The target was a PaREP1 domain-containing protein from the archaeon Pyrobaculum, and the binder was a nanobody.

Target sequence: MDIVLEKPWKNLKEYVKARLDEAVVELRLALVLLAEGYTRNAAGKAFQAFKSYLAAVAGEQRDKLAASFKDVDRIIAYMPTRAVAKISSTLGLEREGRIALALHQYQYNGPDPEGVMSLYPDRESAKNDICWLAKRLMELIGTEIDTYIKVCNST

Starting nanobody: QVQLVESGGGLVQAGGSLRLSCAASGRTDDIYAMGWFRQAPGKEREFVAVVYTGSGITDYAHSVKGRFTISRDNAKNTVYLQMNSLKPEDTAVYYCAVRVIGDLLRRNYYWGQGTQVTVSS

Predicted complex (target, then binder):
């Protein structure tokens, strides 16, 4: 994953596979950070894992997105944060997209008991959504990560 | 459009080893993940192990971690499951499964027919 990422218009299959590998790597990192108590960093990696997965799906579903974006190939290739909500909604991943964007906000703003700068009043509420998104990503990608069980199944 | 052929199942005593193989054909360039699931009688099919064809990253179910090893040969069309230190609880039908690009939102697996593994006391 440290080599040059092919552009989707040059080699779509390799682009999609590379983004899926990236999603797995980012998700594993999110769970390691969560296990160590770094909830802001874990939220950031969970958001990045979702974006990588979304880029893979967007590559496959280019025609669905082409009606909604002027430069759809560039949007797929770079997956800018500003496009995540619309792409997620178009592809049937609206709930996942909303939670990923909330976690992105939490990465920068941290816990906010008054709810001004973040949807998460405390670290535990952020952890719950990190765990929810991680489980969804494991289902969507088709994997199980041992760190998830150790961190998220503490009920 | 993807065909999977498993082999290597059988009867083995507890503490023994088996190696399962699964050969894939058709659409093999589309495969991004190859893995194994198992199903004991009266239970739901459960995940065992996966390998990602691009990165070679592997993941395991907690119950088999440290005892089972998934691997893929250089031809990229065959996946193996080395099962060591087998327990009676590992008794199940083992299914080879693959995921392909082009089906990401459907989350469909292509499945083999299964191979029986029986671990006797």
């Amino acid at each position: 994953m440290d080599i040059v990422l092919e552009k989707p218009w040059k080699n779509l299959k390799e682009y999609v596979k590379a983004r899926l590998d990236e999603a797995v790597v980012e998700l594993r990192l999110a769970l390691v950070l969560l296990a160590e108590g770094y909830t802001r960093n874990a939220a950031g990696k969970a958001f990045q894992a979702f974006k990588s997965y979304l880029a893979a799906v967007a590559g496959e579903q280019r025609d669905k997105l082409a009606a909604s974006f002027k430069d759809v190939d560039r949007i797929i290739a770079y997956m800018p944060t500003r496009a995540v909500a619309k792409i997620s909604s178009t592809l049937g991943l609206e709930r996942e997209g909303r939670i990923a964007l909330a976690l992105h906000q939490y990465q920068y703003n941290g816990p906010d008991p008054e709810g001004v700068m973040s949807l998460y009043p405390d670290r535990e509420s952020a952890k719950n959504d990190i765990c929810w998104l991680a489980k969804r990503l494991m289902e969507l990608i088709g994997t199980e990560i041992d760190t998830y069980i150790k961190v998220c199944n503490s009920t | 459009q993807v065909q999977l052929v498993e082999s290597g199942g059988g009867l083995v005593q507890a503490g023994g080893s088996l190696r399962l193989s699964c050969a894939a054909s058709g659409r093999t360039d589309d495969i991004y993940a190859m893995g194994w699931f198992r199903q004991a009688p009266g239970k739901e099919r459960e995940f065992v192990a996966v390998v990602y064809t691009g990165s070679g990253i592997t993941d395991y179910a907690h119950s088999v971690k440290g005892r089972f090893t998934i691997s893929r040969d250089n031809a990229k069309n065959t996946v193996y499951l080395q099962m060591n230190s087998l327990k009676p609880e590992d008794t199940a039908v083992y299914y080879c499964a693959v995921r392909v690009i082009g089906d990401l939102l459907r989350r469909n697996y292509y499945w083999g027919q299964g191979t029986q593994v029986t671990v006797s006391s």

The site was largely helical. One stretch of the target ran from K13 to R28, another included A56, V57 and E60, and a third led through L140 and I141 into a loop spanning G142 to I145. Residues are numbered sequentially along each chain, not by an antibody scheme. All structures and outcomes were computed rather than measured, with each effect judged by comparing predicted interfaces.

The first step was Y109W in CDR3, where the tyrosine lay against target G142 and hydrogen-bonded to its backbone. The edit was predicted to boost binding and entered the working design. Tryptophan kept the packing without that bond, while binder D103 gained a backbone hydrogen bond to target E60. Glycine leaves the main chain exposed, and a broader ring may have covered it better.

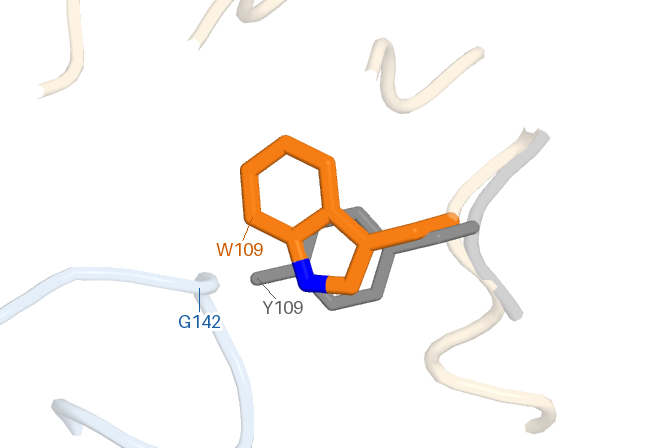
Y109W beside target G142, with the old side chain in gray, the new one in orange and the target in blue. Only one of the repeated predictions is pictured each time, with dashes for its possible hydrogen bonds; the text counts only contacts that most of the models share.

Y52W in CDR2 came with D103S in CDR3. The tyrosine had touched target V24 and I141 and hydrogen-bonded to T143, while the aspartate's backbone bonded to E60. The pair scored below the working design. W52 rested on the same residues without the hydrogen bond, S103 only grazed E60, and polar links to target K17, I141 and D146 disappeared. The larger ring may have displaced its neighbors, though neither edit was tested alone.

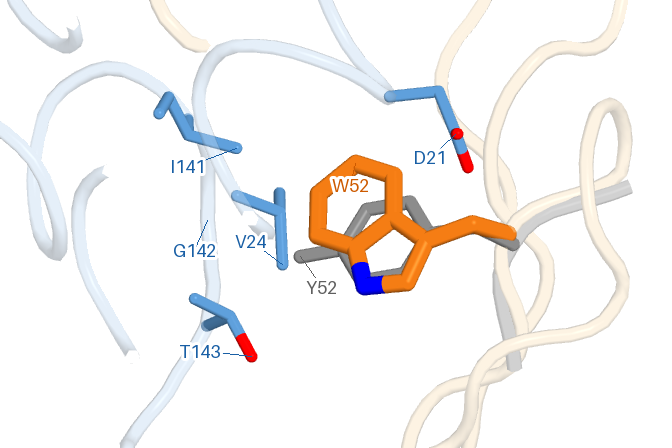
Y52W among target D21, V24, I141, G142 and T143.

R107D reversed the charge of a CDR3 arginine that leaned on target L140, close to the likewise positive R136. It was predicted to diminish binding and was dropped. Aspartate scarcely reached target E139 and L140, and binder D103 lost its bond to E60. The long arginine's packing probably outweighed any repulsion, and E139 may have been an unwelcoming neighbor for an acid.

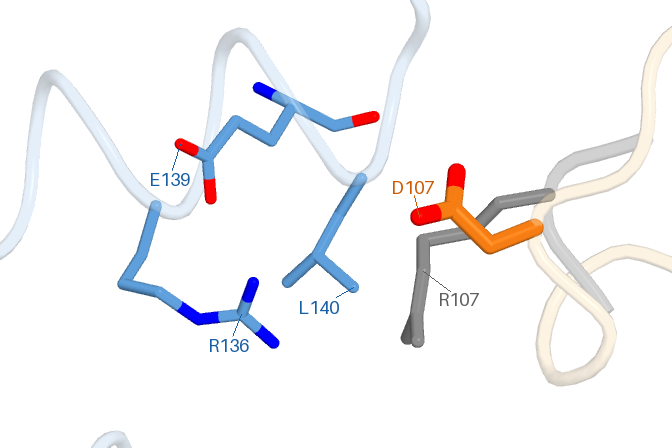
R107D near target R136, E139 and L140.

R99Y replaced a CDR3 arginine that hydrogen-bonded to the backbone of target L140 and I141 and touched G142. This variant scored below the working design. Tyrosine retained only the L140 bond, binder Y32 shifted from target I141 toward K17 and D21, and binder R107 left L140. A hydroxyl apparently could not substitute for arginine's spread of hydrogen-bond donors.

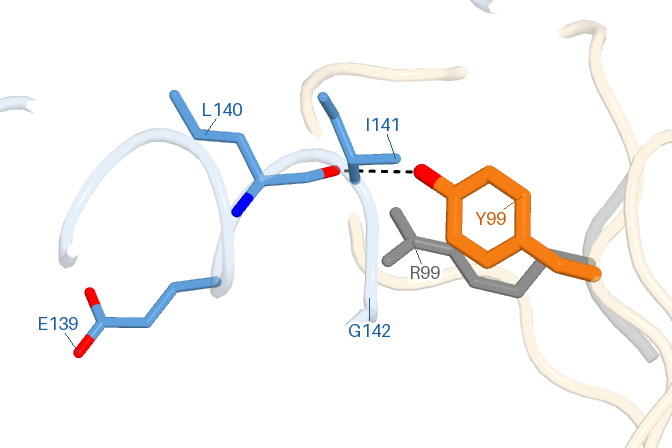
R99Y with target E139, L140, I141 and G142.

R99I put a branched hydrocarbon in place of the same backbone-binding arginine. The result scored far below the working design, so R99 stayed. Isoleucine touched target G142 but bonded to neither L140 nor I141, and hydrogen bonds to target K17, E60 and T143 also vanished. Together, the two substitutions suggested that the penalty grew as this position lost its ability to donate hydrogen bonds.

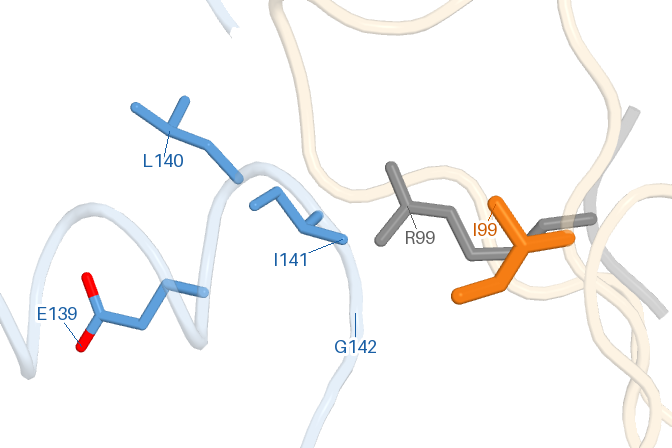
R99I with target residues E139 through G142.

The next step combined S55Y in CDR2 with I101Q in CDR3. Serine had packed and hydrogen-bonded with target D21, and isoleucine had lain across K13, V16 and K17. Predicted to diminish binding, the pair was set aside. Y55 reached target M1, I3 and A18, while Q101 bonded to the backbone of K13 but left K17. The salt bridge from binder K65 to target D146 also broke. A polar amide on a nonpolar patch may have been costly, but its effect could not be separated from the tyrosine's.

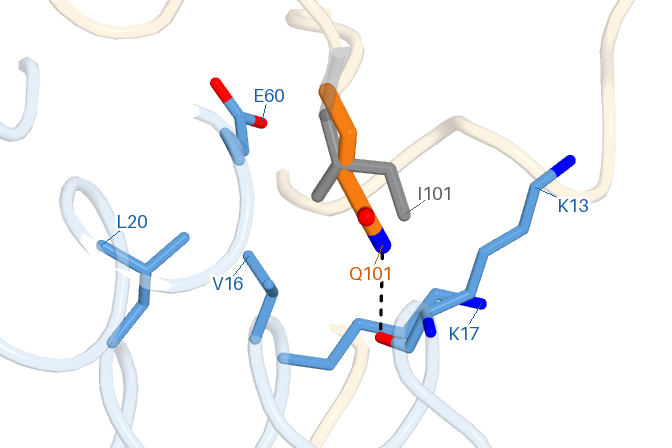
I101Q among target K13, V16, K17, L20 and E60.

D59P removed a CDR2 aspartate that formed a salt bridge with target R28 and a hydrogen bond with T143. It scored below the working design and was discarded. Proline made only glancing contacts, and the backbone of binder T58 released R28. Loss of the charge pair was a likely cause, perhaps compounded by proline's constraint on the backbone.

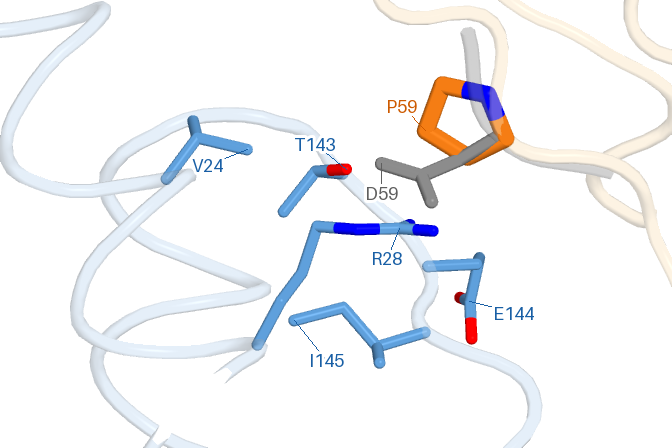
D59P near target R28, T143, E144 and I145.

V50A in CDR2 accompanied L104S in CDR3. The valine had merely brushed target G142 and T143, whereas the leucine sat among L20, A56, V57 and E60, with its backbone bonded to E60. The combination was predicted to diminish binding sharply and was not kept. Neither new residue held a lasting contact with the target. Vacating the leucine's hydrophobic patch seemed the likelier cause, although V50A may have contributed.

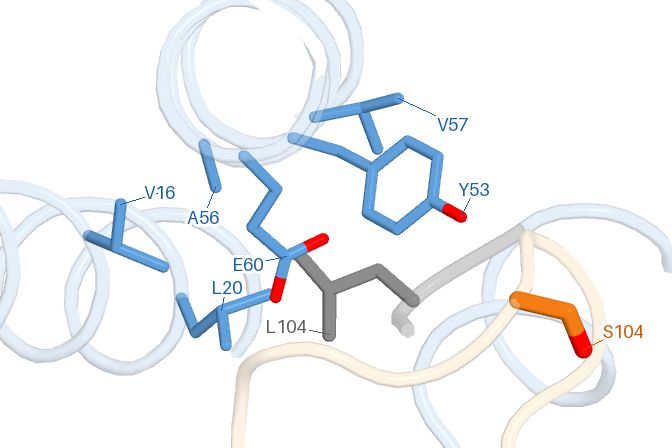
L104S with target L20, Y53, A56, V57 and E60.

A33L in CDR1 was paired with T58A in CDR2. The original alanine had no persistent target contact, and the threonine's backbone bonded to target R28. This variant scored above the working design, and both edits were carried forward. L33 reached target G142 and binder V50 settled against T143, while A58 only skimmed R28. Fuller packing along the target loop plausibly helped, but the gain could be assigned only to the pair.

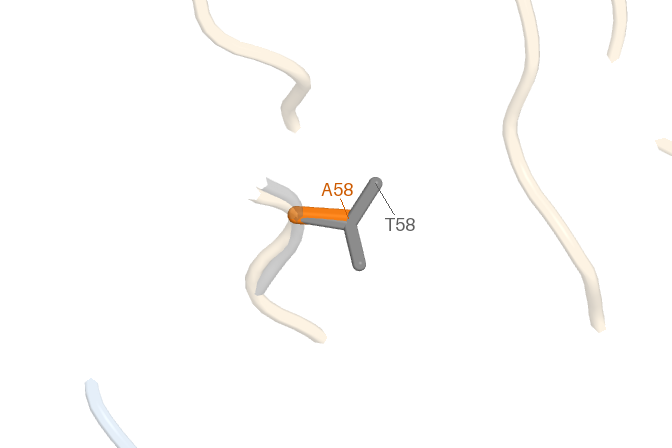
T58A, with no target residue close enough to be drawn.

Y52F removed the hydroxyl from a CDR2 ring that now touched target V24 and I141 without its earlier bond to T143. The edit was predicted to boost binding and was retained. Phenylalanine extended the packing to T143, and binder D59 met target E144. An unpartnered hydroxyl is costly to bury, so phenylalanine may have supplied the needed surface without that cost or the bulk of tryptophan.

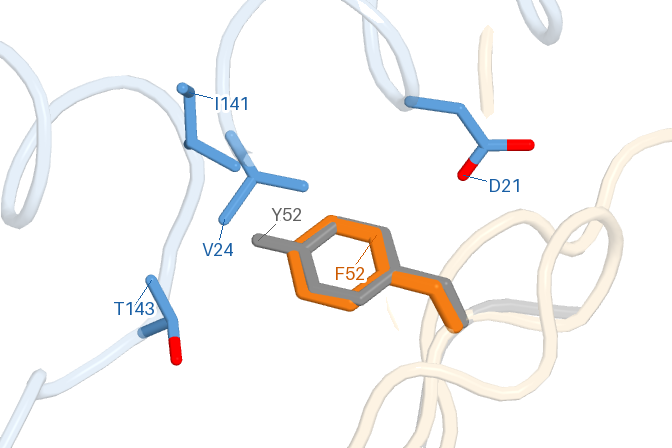
Y52F among target D21, V24, I141 and T143.

I57W enlarged a CDR2 residue that rested on target R28. It scored about level with the working design and was not adopted. Tryptophan lay on the same arginine, while binder S55 lost a hydrogen bond to target D21. The added bulk apparently found little more to grip.

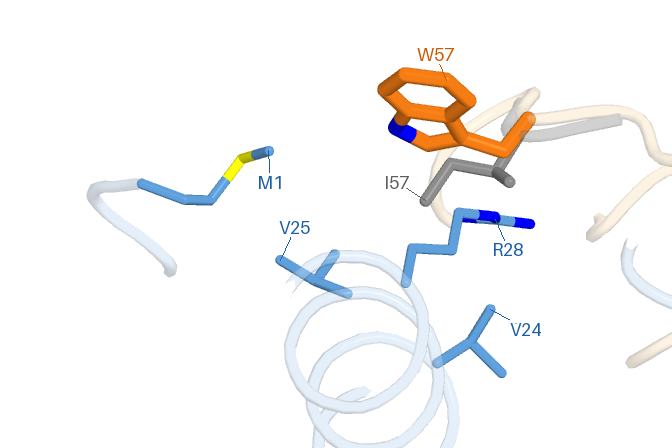
I57W near target M1, V24, V25 and R28.

In CDR1, D30Y replaced an aspartate that formed a salt bridge with target K13. Predicted binding hardly changed, and the aspartate remained. Tyrosine lay against the lysine instead, binder I101 gained contact with target E60, and binder I57 left R28. Packing may have roughly repaid the lost charge pair.

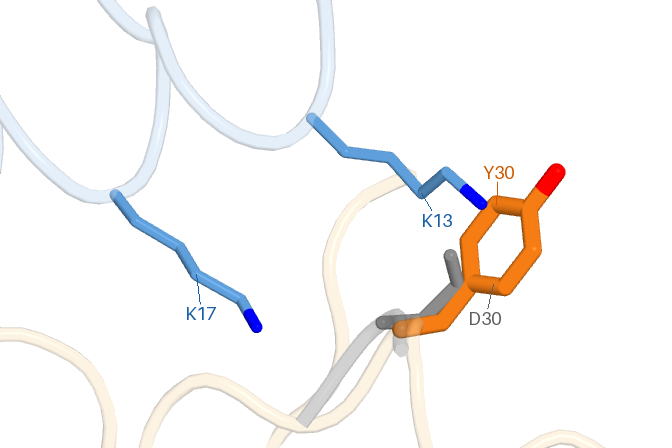
D30Y beside target K13 and K17.

D29Y altered the adjacent CDR1 residue, whose backbone hydrogen-bonded to target K17. The variant scored on a par with the working design, which stood unchanged. Tyrosine preserved that bond, touched target K13 and E14, and hydrogen-bonded to E14. The contacts did not explain why these additions brought no gain.

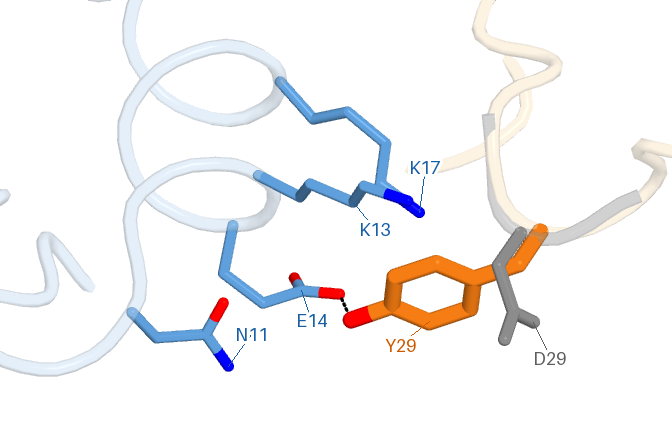
D29Y with target N11, K13, E14 and K17.

S55N lengthened the CDR2 serine that bonded to target D21 through both backbone and side chain. It was predicted neither to boost nor to diminish binding appreciably, and serine was kept. Asparagine still touched D21 but made no hydrogen bond to it. Competition from water may have left those bonds with little net value.

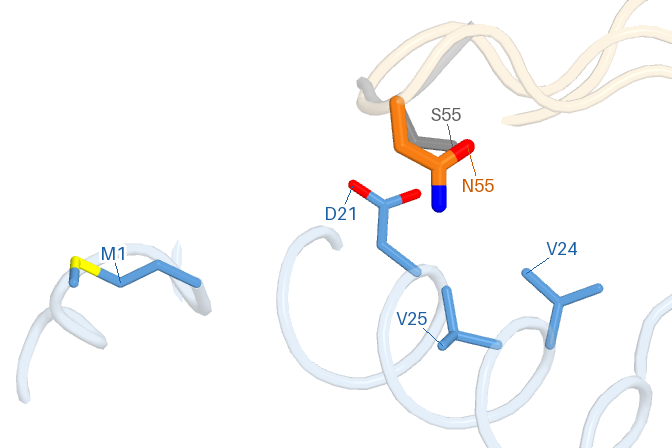
S55N near target M1, D21, V24 and V25.

L104I moved the branch point of the CDR3 leucine seated on target L20, A56, V57 and E60. The two designs scored alike, so leucine stayed. Isoleucine exchanged target A56 for Y53 and kept the other contacts, including the backbone bond to E60. Set beside the serine-containing variant, this suggested that hydrophobic bulk mattered more than exact shape.

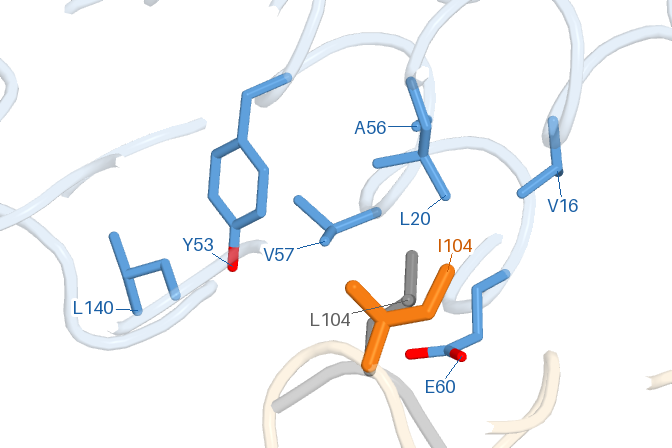
L104I among target L20, Y53, A56, V57 and E60.

I101M changed the CDR3 isoleucine spanning target K13, V16 and K17. Predicted binding was much the same, and the edit was not carried forward. Methionine covered the same residues, while binder R99 gained a bond to the backbone of target E139 and binder D29 lost its bond to K17. The valine and the lysines' hydrocarbon stems seemed to accept either nonpolar partner.

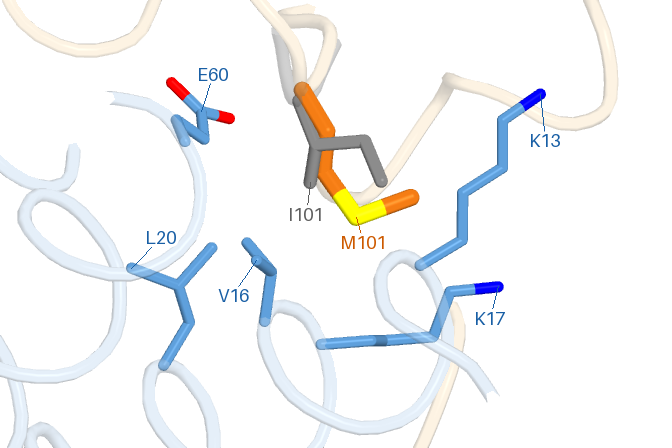
I101M beside target K13, V16 and K17.

Y32P replaced a CDR1 tyrosine that touched target L20 and I141 and hydrogen-bonded to the I141 backbone. It scored close to the working design and did not displace it. Proline retained only the L20 contact. Changes elsewhere, including a new backbone bond from binder L105 to target E60, may have compensated.

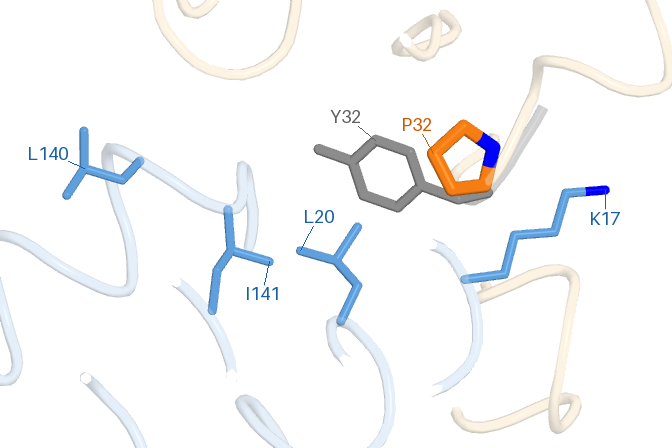
Y32P with target K17, L20, L140 and I141.

The best design overall carried A33L, Y52F, T58A and Y109W. It scored far above the starting nanobody, and its interface was predicted with confidence.

Final nanobody: QVQLVESGGGLVQAGGSLRLSCAASGRTDDIYLMGWFRQAPGKEREFVAVVFTGSGIADYAHSVKGRFTISRDNAKNTVYLQMNSLKPEDTAVYYCAVRVIGDLLRRNWYWGQGTQVTVSS

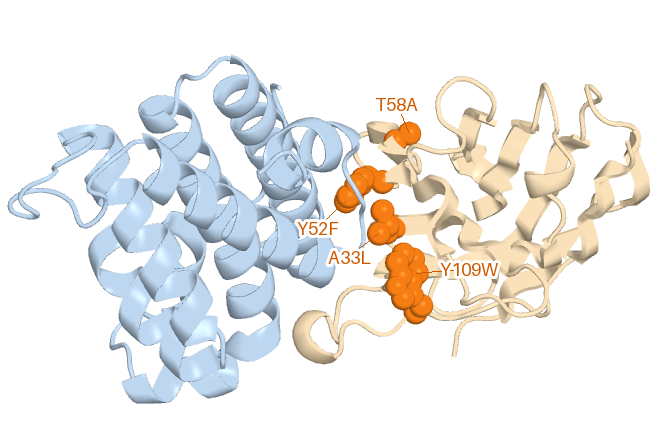
The final complex, with the target in pale blue, the binder in pale orange and the side chains changed from the start as orange spheres.

Against this target, the predictions favored nonpolar cover around I141, G142 and T143. In the binder, that meant tryptophan at 109, phenylalanine at 52, and leucine at 33, which was tested only together with alanine at 58. They also favored arginine at 99 to hydrogen-bond with the target backbone, aspartate at 59 opposite target R28, and arginine over aspartate at 107 against target L140. The helical surface suited hydrophobic side chains, with leucine or isoleucine at binder position 104 and isoleucine or methionine at 101.

Binder positions 29, 30, 32, 55 and 57 tolerated the single edits tried without benefiting from them, so added contacts alone were a poor guide. The predictions argued against removing the charged side chains at 59 and 107, and most strongly against a purely nonpolar residue at 99 or shrinking 50 and 104 together.